# Fitting a Minibinder to a Putative Se/S Carrier Protein

How does a small protein cover a greasy surface when charged groups lie right beside it? Burying nonpolar side chains is favorable, but taking water away from a charge is costly unless a partner replaces it. Our target, a putative Se/S carrier protein-like domain-containing protein from Bacillota, poses this problem across helices and strands that mix hydrophobic residues with lysines and a glutamate.

The target sequence: MSMEQYNYMTFKSVSYAMKVEAALKKHDIKYKIIPVPRSISSSCGLCIRFYENDLQKLKTIIESSSLIYENIYMEA

The starting 70-residue minibinder: MTAEEVYRRFLTEELSVGAYAAYIQVAAGRSTSEEREIMRPVFEEFLNDKDEDNREAAREALEALDEAEQ

Predicted structure:
Amino acid sequence: MSMEQYNYMTFKSVSYAMKVEAALKKHDIKYKIIPVPRSISSSCGLCIRFYENDLQKLKTIIESSSLIYENIYMEA
Amino acid sequence: MTAEEVYRRFLTEELSVGAYAAYIQVAAGRSTSEEREIMRPVFEEFLNDKDEDNREAAREALEALDEAEQ
Repeated sequence: MSMEQYNYMTFKSVSYAMKVEAALKKHDIKYKIIPVPRSISSSCGLCIRFYENDLQKLKTIIESSSLIYENIYMEA
Repeated sequence: MTAEEVYRRFLTEELSVGAYAAYIQVAAGRSTSEEREIMRPVFEEFLNDKDEDNREAAREALEALDEAEQ
């Protein structure tokens, strides 16, 4: 059984996060919108957690919808 | 974005339960008791939702509201 790893997409504001979440729920991708984990950043904000294997699919959705995000962090 | 605007977007289904719950987890420390009394019943209804993701989101939001009461 392969280990599943999460990636975390961060945003400059809550509004950006909500726009991406709205787009993602139209697709067959498992994700969760959560507060940014302290292990990733000390700042307050929202991020979208998703499986690493979906990274390219998620990026394609972002680009096709002209959405904006700040960074993507990998789970160690 | 104001708490009232976020609530309105949830009511018009522009936000999922999960997105609203995540917002609450970030914003509850800045809320008033009156605001929390309005928000709490909203999430209590989702504790029995058919979707497990919605039930989890509701529990997380209520925990954040409970912590803000302390």

Every structure and outcome here is computed, and none has been confirmed by experiment.

## 1. Glu13Gly

The binder's Glu13 lies in a loop and only grazes the target's Lys25. Is the Glu13Gly variant predicted to bind less or more avidly than the starting design?

More avidly, so we keep the edit. The backbones of binder Gly13 and Glu14 now hydrogen-bond to Lys25, although binder Ala22 loses contact with target Ile34. Glycine's flexibility may let the loop approach the lysine with less strain.

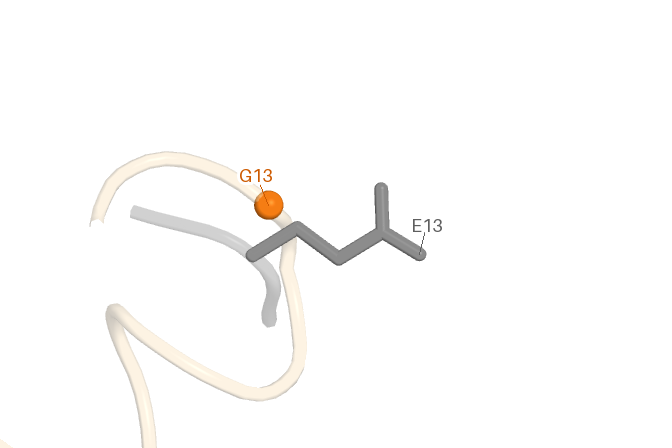
Glu13Gly, with the old side chain gray and the new orange; target residues, blue in close-ups, are too distant to be drawn here. Throughout, dashed lines are the polar contacts of just the one model drawn; the discussion ignores those that don't recur across predictions.

## 2. Val26Glu

Val26, in the binder's second helix, rests against target Pro35 and Leu46. Should we worry about binding with Val26Glu?

Yes, it is predicted to worsen sharply, and valine stays. No reliable arrangement of the complex emerges, probably because a carboxylate gives up water here and finds only hydrocarbon in return.

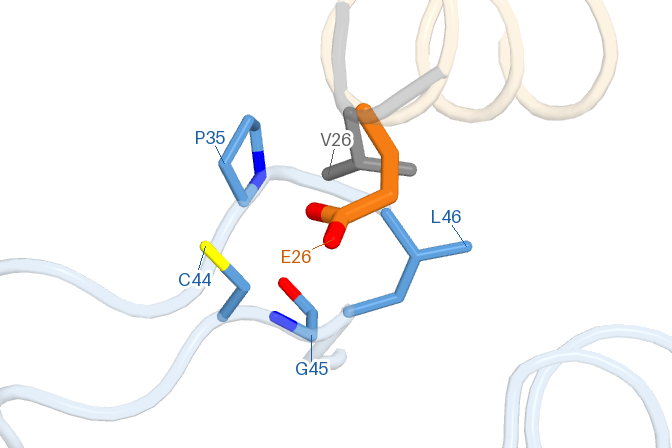
Val26Glu laid onto the earlier design's pose, with target Pro35, Cys44, Gly45 and Leu46.

## 3. Leu15Asp and Tyr23Trp

The binder's loop residue Leu15 touches target Met18, while Tyr23 in helix 2 covers target Val14 and Met18. Do Leu15Asp and Tyr23Trp together improve recognition?

No, predicted recognition is far poorer, with no dependable pose, and we drop both. Aspartate may bring charge too near the methionine, or tryptophan may be too bulky; this pair cannot tell us which.

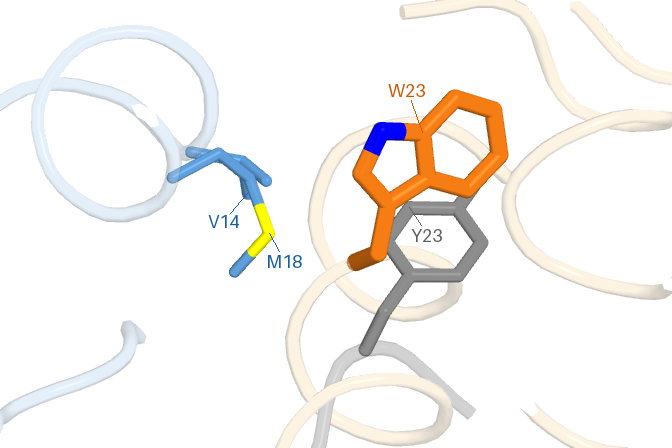
Tyr23Trp beside target Val14 and Met18.

## 4. Leu15Val and Glu37Ala

Leu15Val shortens the binder side chain on target Met18, and Glu37Ala removes a charge in helix 3 that has no lasting target contact. Would you expect looser or tighter binding than in the best design so far?

The prediction is tighter, and both edits carry forward. Val15 still meets Met18, while binder Ala19 and Ala22 gain contacts with target Ile33 and Ile34, respectively. Helix 2 may sit more snugly, though either edit could be responsible.

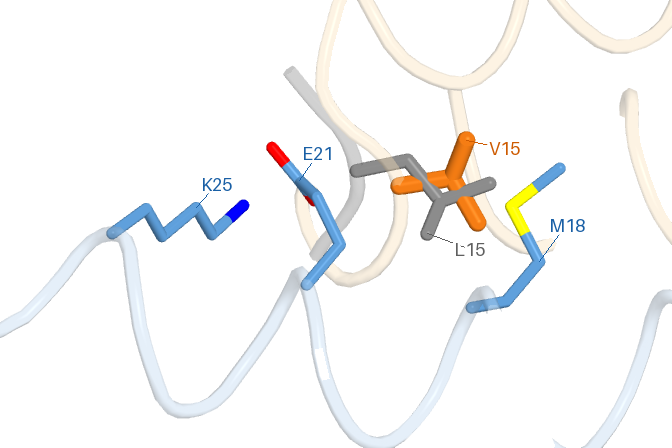
Leu15Val with target Met18, Glu21 and Lys25.

## 5. Tyr23Asp

The ring of binder Tyr23 lies against the target helix bearing Val14 and Met18. Is Tyr23Asp any cause for concern?

Yes, modelled binding falls steeply, so we retain tyrosine. The binder can no longer be placed with confidence. Presumably a short, charged side chain cannot replace a broad ring over this nonpolar surface.

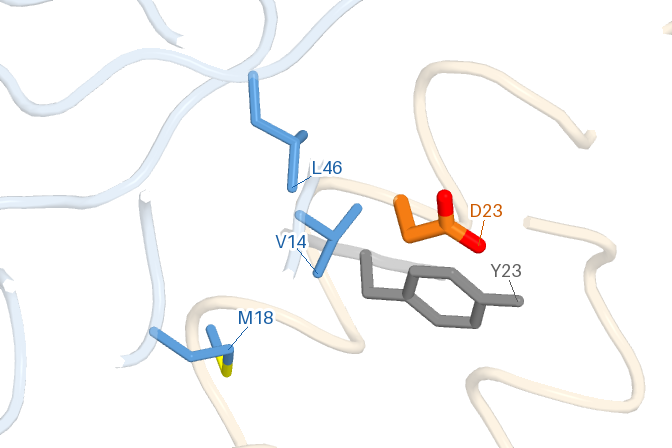
Tyr23Asp with target Val14, Met18 and Leu46.

## 6. Val26Tyr

Return to binder Val26 and its target partners, Pro35 and Leu46. Does Val26Tyr give better recognition?

No, computed recognition worsens, and valine remains. Tyrosine keeps Leu46 but trades Pro35 for target Gly45. The loss is milder than with glutamate, suggesting that this spot tolerates bulk better than charge but prefers a compact hydrophobic group.

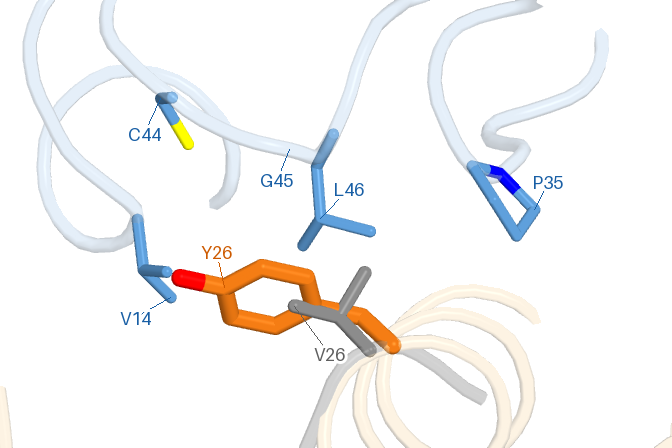
Val26Tyr among target Val14, Pro35, Cys44, Gly45 and Leu46.

## 7. Glu60Trp

Glu60, in the binder's fourth helix, forms a salt bridge with target Lys32. Can you say whether Glu60Trp lowers or raises predicted affinity?

It lowers it greatly, and we set the variant aside. No trustworthy pose is found. Tryptophan offers plenty of surface, but that apparently cannot make up for the missing negative charge.

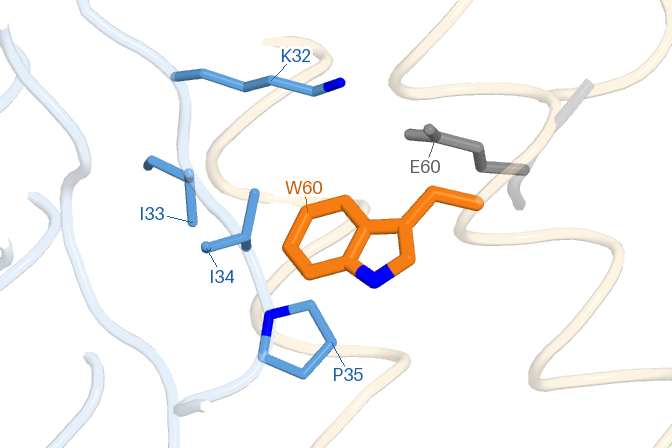
Glu60Trp with target Lys32, Ile33, Ile34 and Pro35.

## 8. Glu60Arg

Glu60Arg puts a long, polar side chain in place of the binder glutamate paired with target Lys32. Need we fear for binding?

Yes, it is expected to be much weaker, so glutamate stays. Arg60 makes no persistent contact with the target. The salt bridge is gone, and the two positive charges probably repel each other.

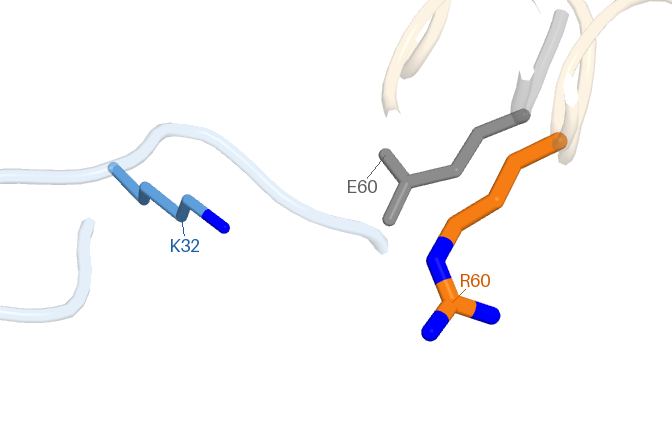
Glu60Arg and target Lys32.

## 9. Glu14Asp and Ser16Asp

In the binder's loop, Glu14 brushes target Ala22 and Lys25, and Ser16 hydrogen-bonds to target Glu21. Is the target better recognized with Glu14Asp and Ser16Asp?

No, the prediction is far worse, the pose becomes uncertain, and neither edit survives. Aspartate at 16 would face Glu21 with a like charge instead of a hydroxyl. That is a plausible cause, but shortening residue 14 may also matter.

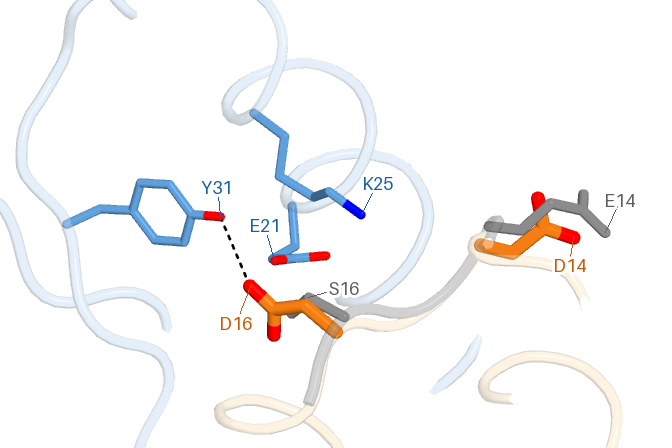
Ser16Asp and Glu14Asp with target Glu21, Lys25 and Tyr31.

## 10. Ala22Leu and Gln25Asp

On helix 2, binder Ala22 sits against target Ile33 and Ile34, and binder Gln25 against target Pro35. With Ala22Leu and Gln25Asp, is the modelled grip weaker or stronger?

Much weaker, with no convincing placement, so we discard both. Leucine may crowd the strand, while aspartate may lose glutamine's reach to the proline. We cannot separate their effects here.

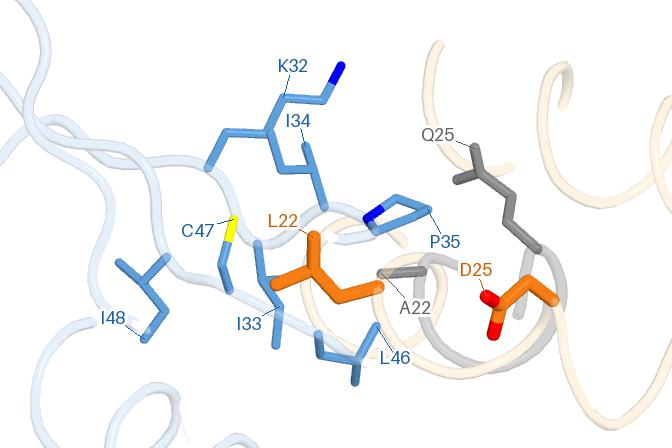
Ala22Leu and Gln25Asp laid onto the earlier design's pose, near target Lys32 to Pro35 and Leu46 to Ile48.

## 11. Ala22Val

Ala22Val alone adds two methyl groups where the binder meets target Ile33 and Ile34. Should that trouble us?

Yes, predicted binding drops drastically, and alanine stays. Again the pose is unreliable. The helix probably lies too close to the strand for a larger side chain, and valine also suits helices less well than alanine.

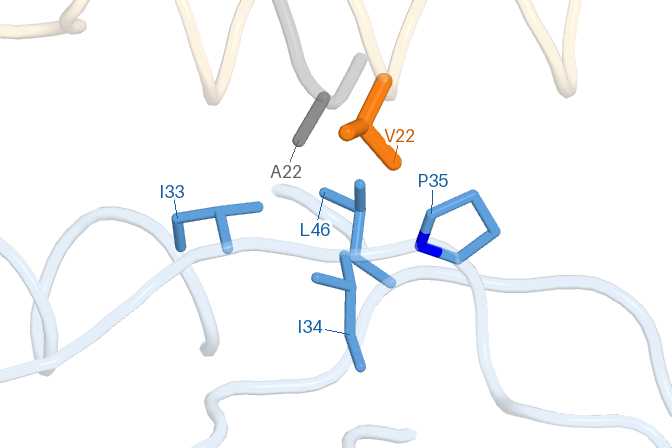
Ala22Val with target Ile33, Ile34, Pro35 and Leu46.

## 12. Phe10Leu

Phe10, in the binder's first helix, has no sustained contact with the target. Does Phe10Leu enhance recognition?

No, recognition is predicted to decline, and we keep phenylalanine. Leucine does not engage the target either, so contacts offer no explanation. The ring might help support the binder's own fold.

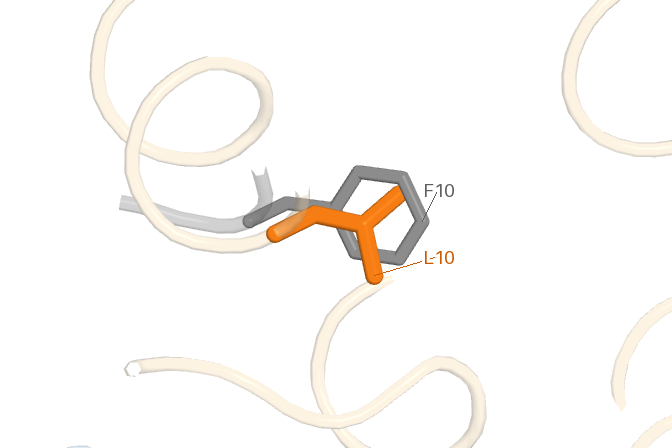
Phe10Leu, with no target residue near enough to draw.

## 13. Tyr23Thr and Glu60Arg

Binder Tyr23 faces the target's Val14 and Met18 patch, and binder Glu60 pairs with target Lys32. Do Tyr23Thr and Glu60Arg make predicted binding less or more avid than in the best design so far?

Far less avid, without a credible pose, and both are rejected. Glu60Arg was already very damaging alone, so we cannot tell what replacing the ring with threonine adds.

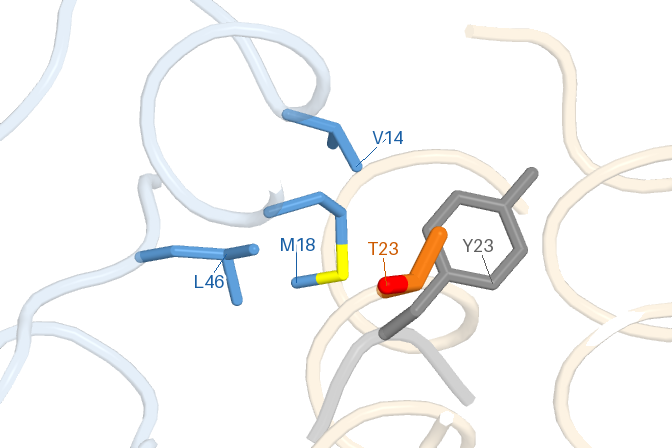
Tyr23Thr with target Val14, Met18 and Leu46.

## 14. Met39Ala

Met39 belongs to the binder's third helix and has no regular partner on the target. Should we worry about trimming it with Met39Ala?

No, binding is predicted to improve, and we adopt the edit. Ala39 also stays off the target, but binder Asp53 in helix 4 gains a salt bridge to target Lys30. Perhaps the helices repack and bring those charges together.

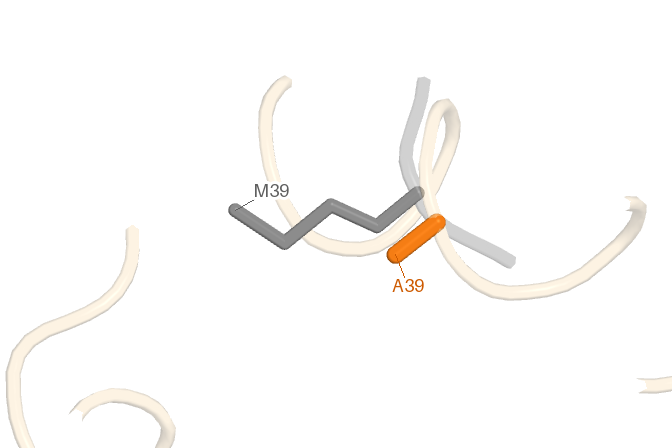
Met39Ala, with no target residue within drawing range.

## 15. Glu60Gln

Glu60Gln preserves the shape of the binder side chain that bridges to target Lys32, exchanging acid for amide. Does it confer better recognition?

No, modelled recognition is far worse, no pose is secure, and glutamate stays. Since glutamine is similar in size and can still hydrogen-bond, this is our clearest sign that the charge itself matters.

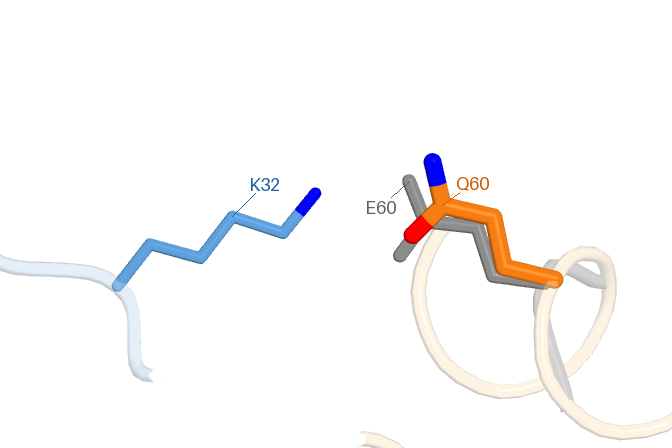
Glu60Gln laid onto the earlier design's pose, with target Lys32.

## 16. Ala3Glu and Val15Leu

Binder Ala3, in helix 1, has no stable target contact, while binder Val15 touches target Met18. Which way do Ala3Glu and Val15Leu move computed affinity?

Upward, and both carry forward. Glu3 finds no steady partner, but Leu15 reaches target Met18 and Ala22. Binder Ser16 adds a backbone hydrogen bond to target Glu21 and leans on target Lys25, and binder Tyr23 regains Met18. In exchange, binder Glu14, Ala19 and Ala22 lose their respective links to target Lys25, Ile33 and Ile34.

The binder may be settling toward the target's helical side. Still, each swap between leucine and valine came with another edit, so neither residue is shown to be superior.

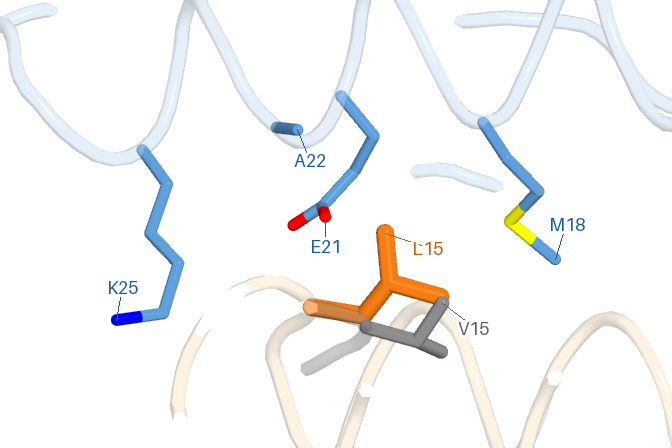
Val15Leu with target Met18, Glu21, Ala22 and Lys25.

## 17. Met1Leu and Val6Leu

The binder's terminal Met1 now lies on target Val14 and Met18, and Val6 in helix 1 also touches Met18. Are Met1Leu and Val6Leu anything to worry about?

Yes, expected binding suffers badly, and we take neither. The pose shifts, and neither leucine holds a target contact. Binder Gly13 loses target Lys25, and binder Leu15 loses target Met18 and Ala22, although helix 2 gains contacts along target Ile33 to Pro35. Shape seems to matter beyond hydrophobicity, at one position or both.

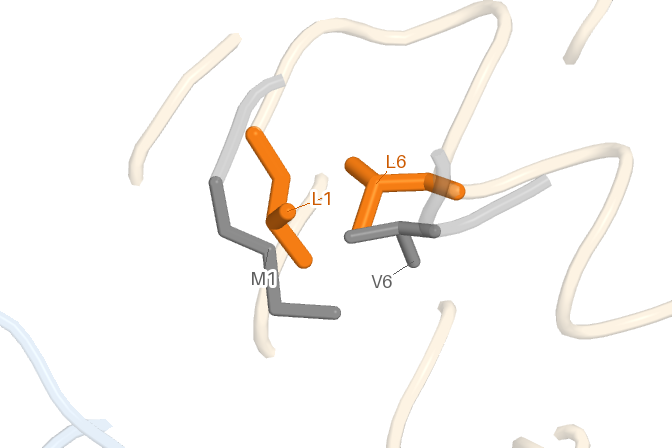
Met1Leu and Val6Leu, with the old binder laid onto the new pose and no target residue close enough to draw.

## 18. Glu14Arg

The binder's loop residue Glu14 only skims target Glu21, Ala22 and Lys25. Does Glu14Arg improve recognition?

No, predicted recognition deteriorates greatly, so glutamate remains. Arginine still skims target Ala22 and Lys25, but binder Val6 leaves target Met18, binder Leu15 leaves target Ala22, and binder Ser16 loses its backbone bond to Glu21. A positive charge near Lys25 may displace the loop.

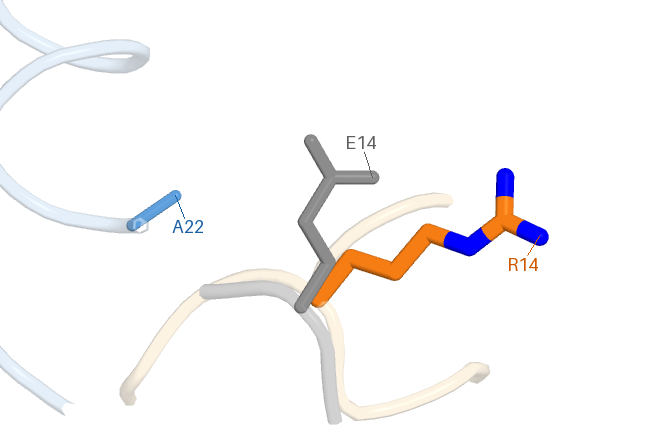
Glu14Arg beside target Ala22.

## 19. Gly13Glu and Asp53Glu

Binder Gly13 hydrogen-bonds through its backbone to target Lys25, and binder Asp53 pairs with target Lys30. With Gly13Glu and Asp53Glu, do you expect less or more avid binding?

Less avid, by prediction, and neither edit is kept. Both interactions persist, so the contacts do not explain the loss. Reduced loop flexibility would agree with the first variant, but the longer acid at 53 could contribute.

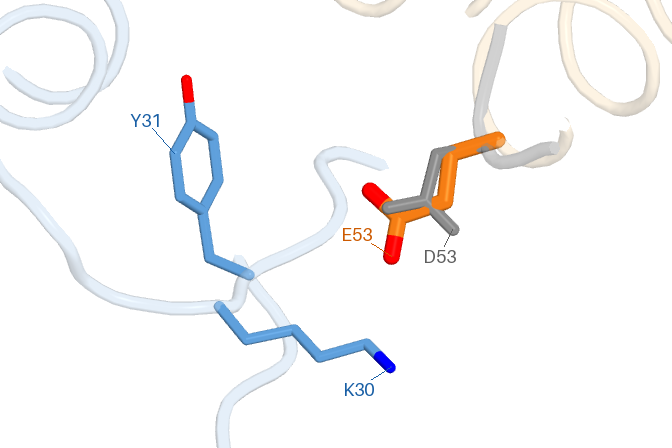
Asp53Glu with target Lys30 and Tyr31.

## What does this target want?

The best design overall is variant 16, predicted to bind far better than the start. Its net edits are Ala3Glu, Glu13Gly, Glu37Ala and Met39Ala.

Its sequence: MTEEEVYRRFLTGELSVGAYAAYIQVAAGRSTSEERAIARPVFEEFLNDKDEDNREAAREALEALDEAEQ

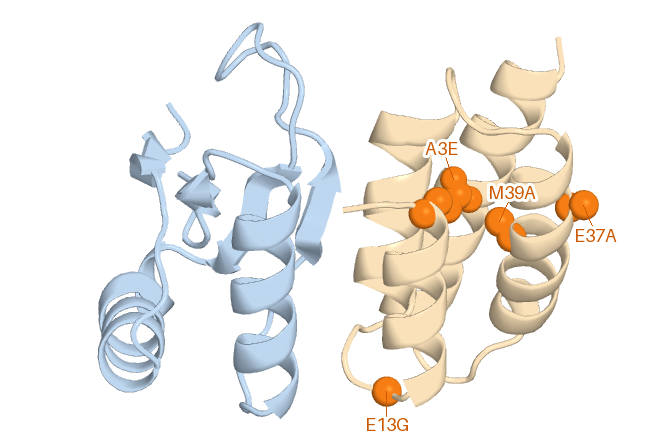
The final complex, with the target pale blue, the binder pale orange and side chains that differ from the start as orange spheres.

The predictions favor a closely fitted nonpolar center. The binder's Met1, Val6, Leu15 and Tyr23 cover the target patch around Val14 and Met18. Against the strands, the binder does best with tiny Ala22 on target Ile33 and compact Val26 on target Pro35 and Leu46, with its Gln25 alongside.

Around that center, they favor complementary polar groups. The binder's loop offers flexible Gly13 to target Lys25 and the hydrogen bonds of Ser16 to target Glu21. Its fourth helix supplies acids: Asp53 for target Lys30, and Glu56 and Glu60 for target Lys32. Away from the interface, phenylalanine at 10 and alanine at 39 are preferred, probably through the binder's own packing.

What should a binder avoid? The predictions argue against acids at 23 or 26, extra bulk at 22 or 26, arginine at 14, paired leucines at 1 and 6, and losing the negative charge at 60.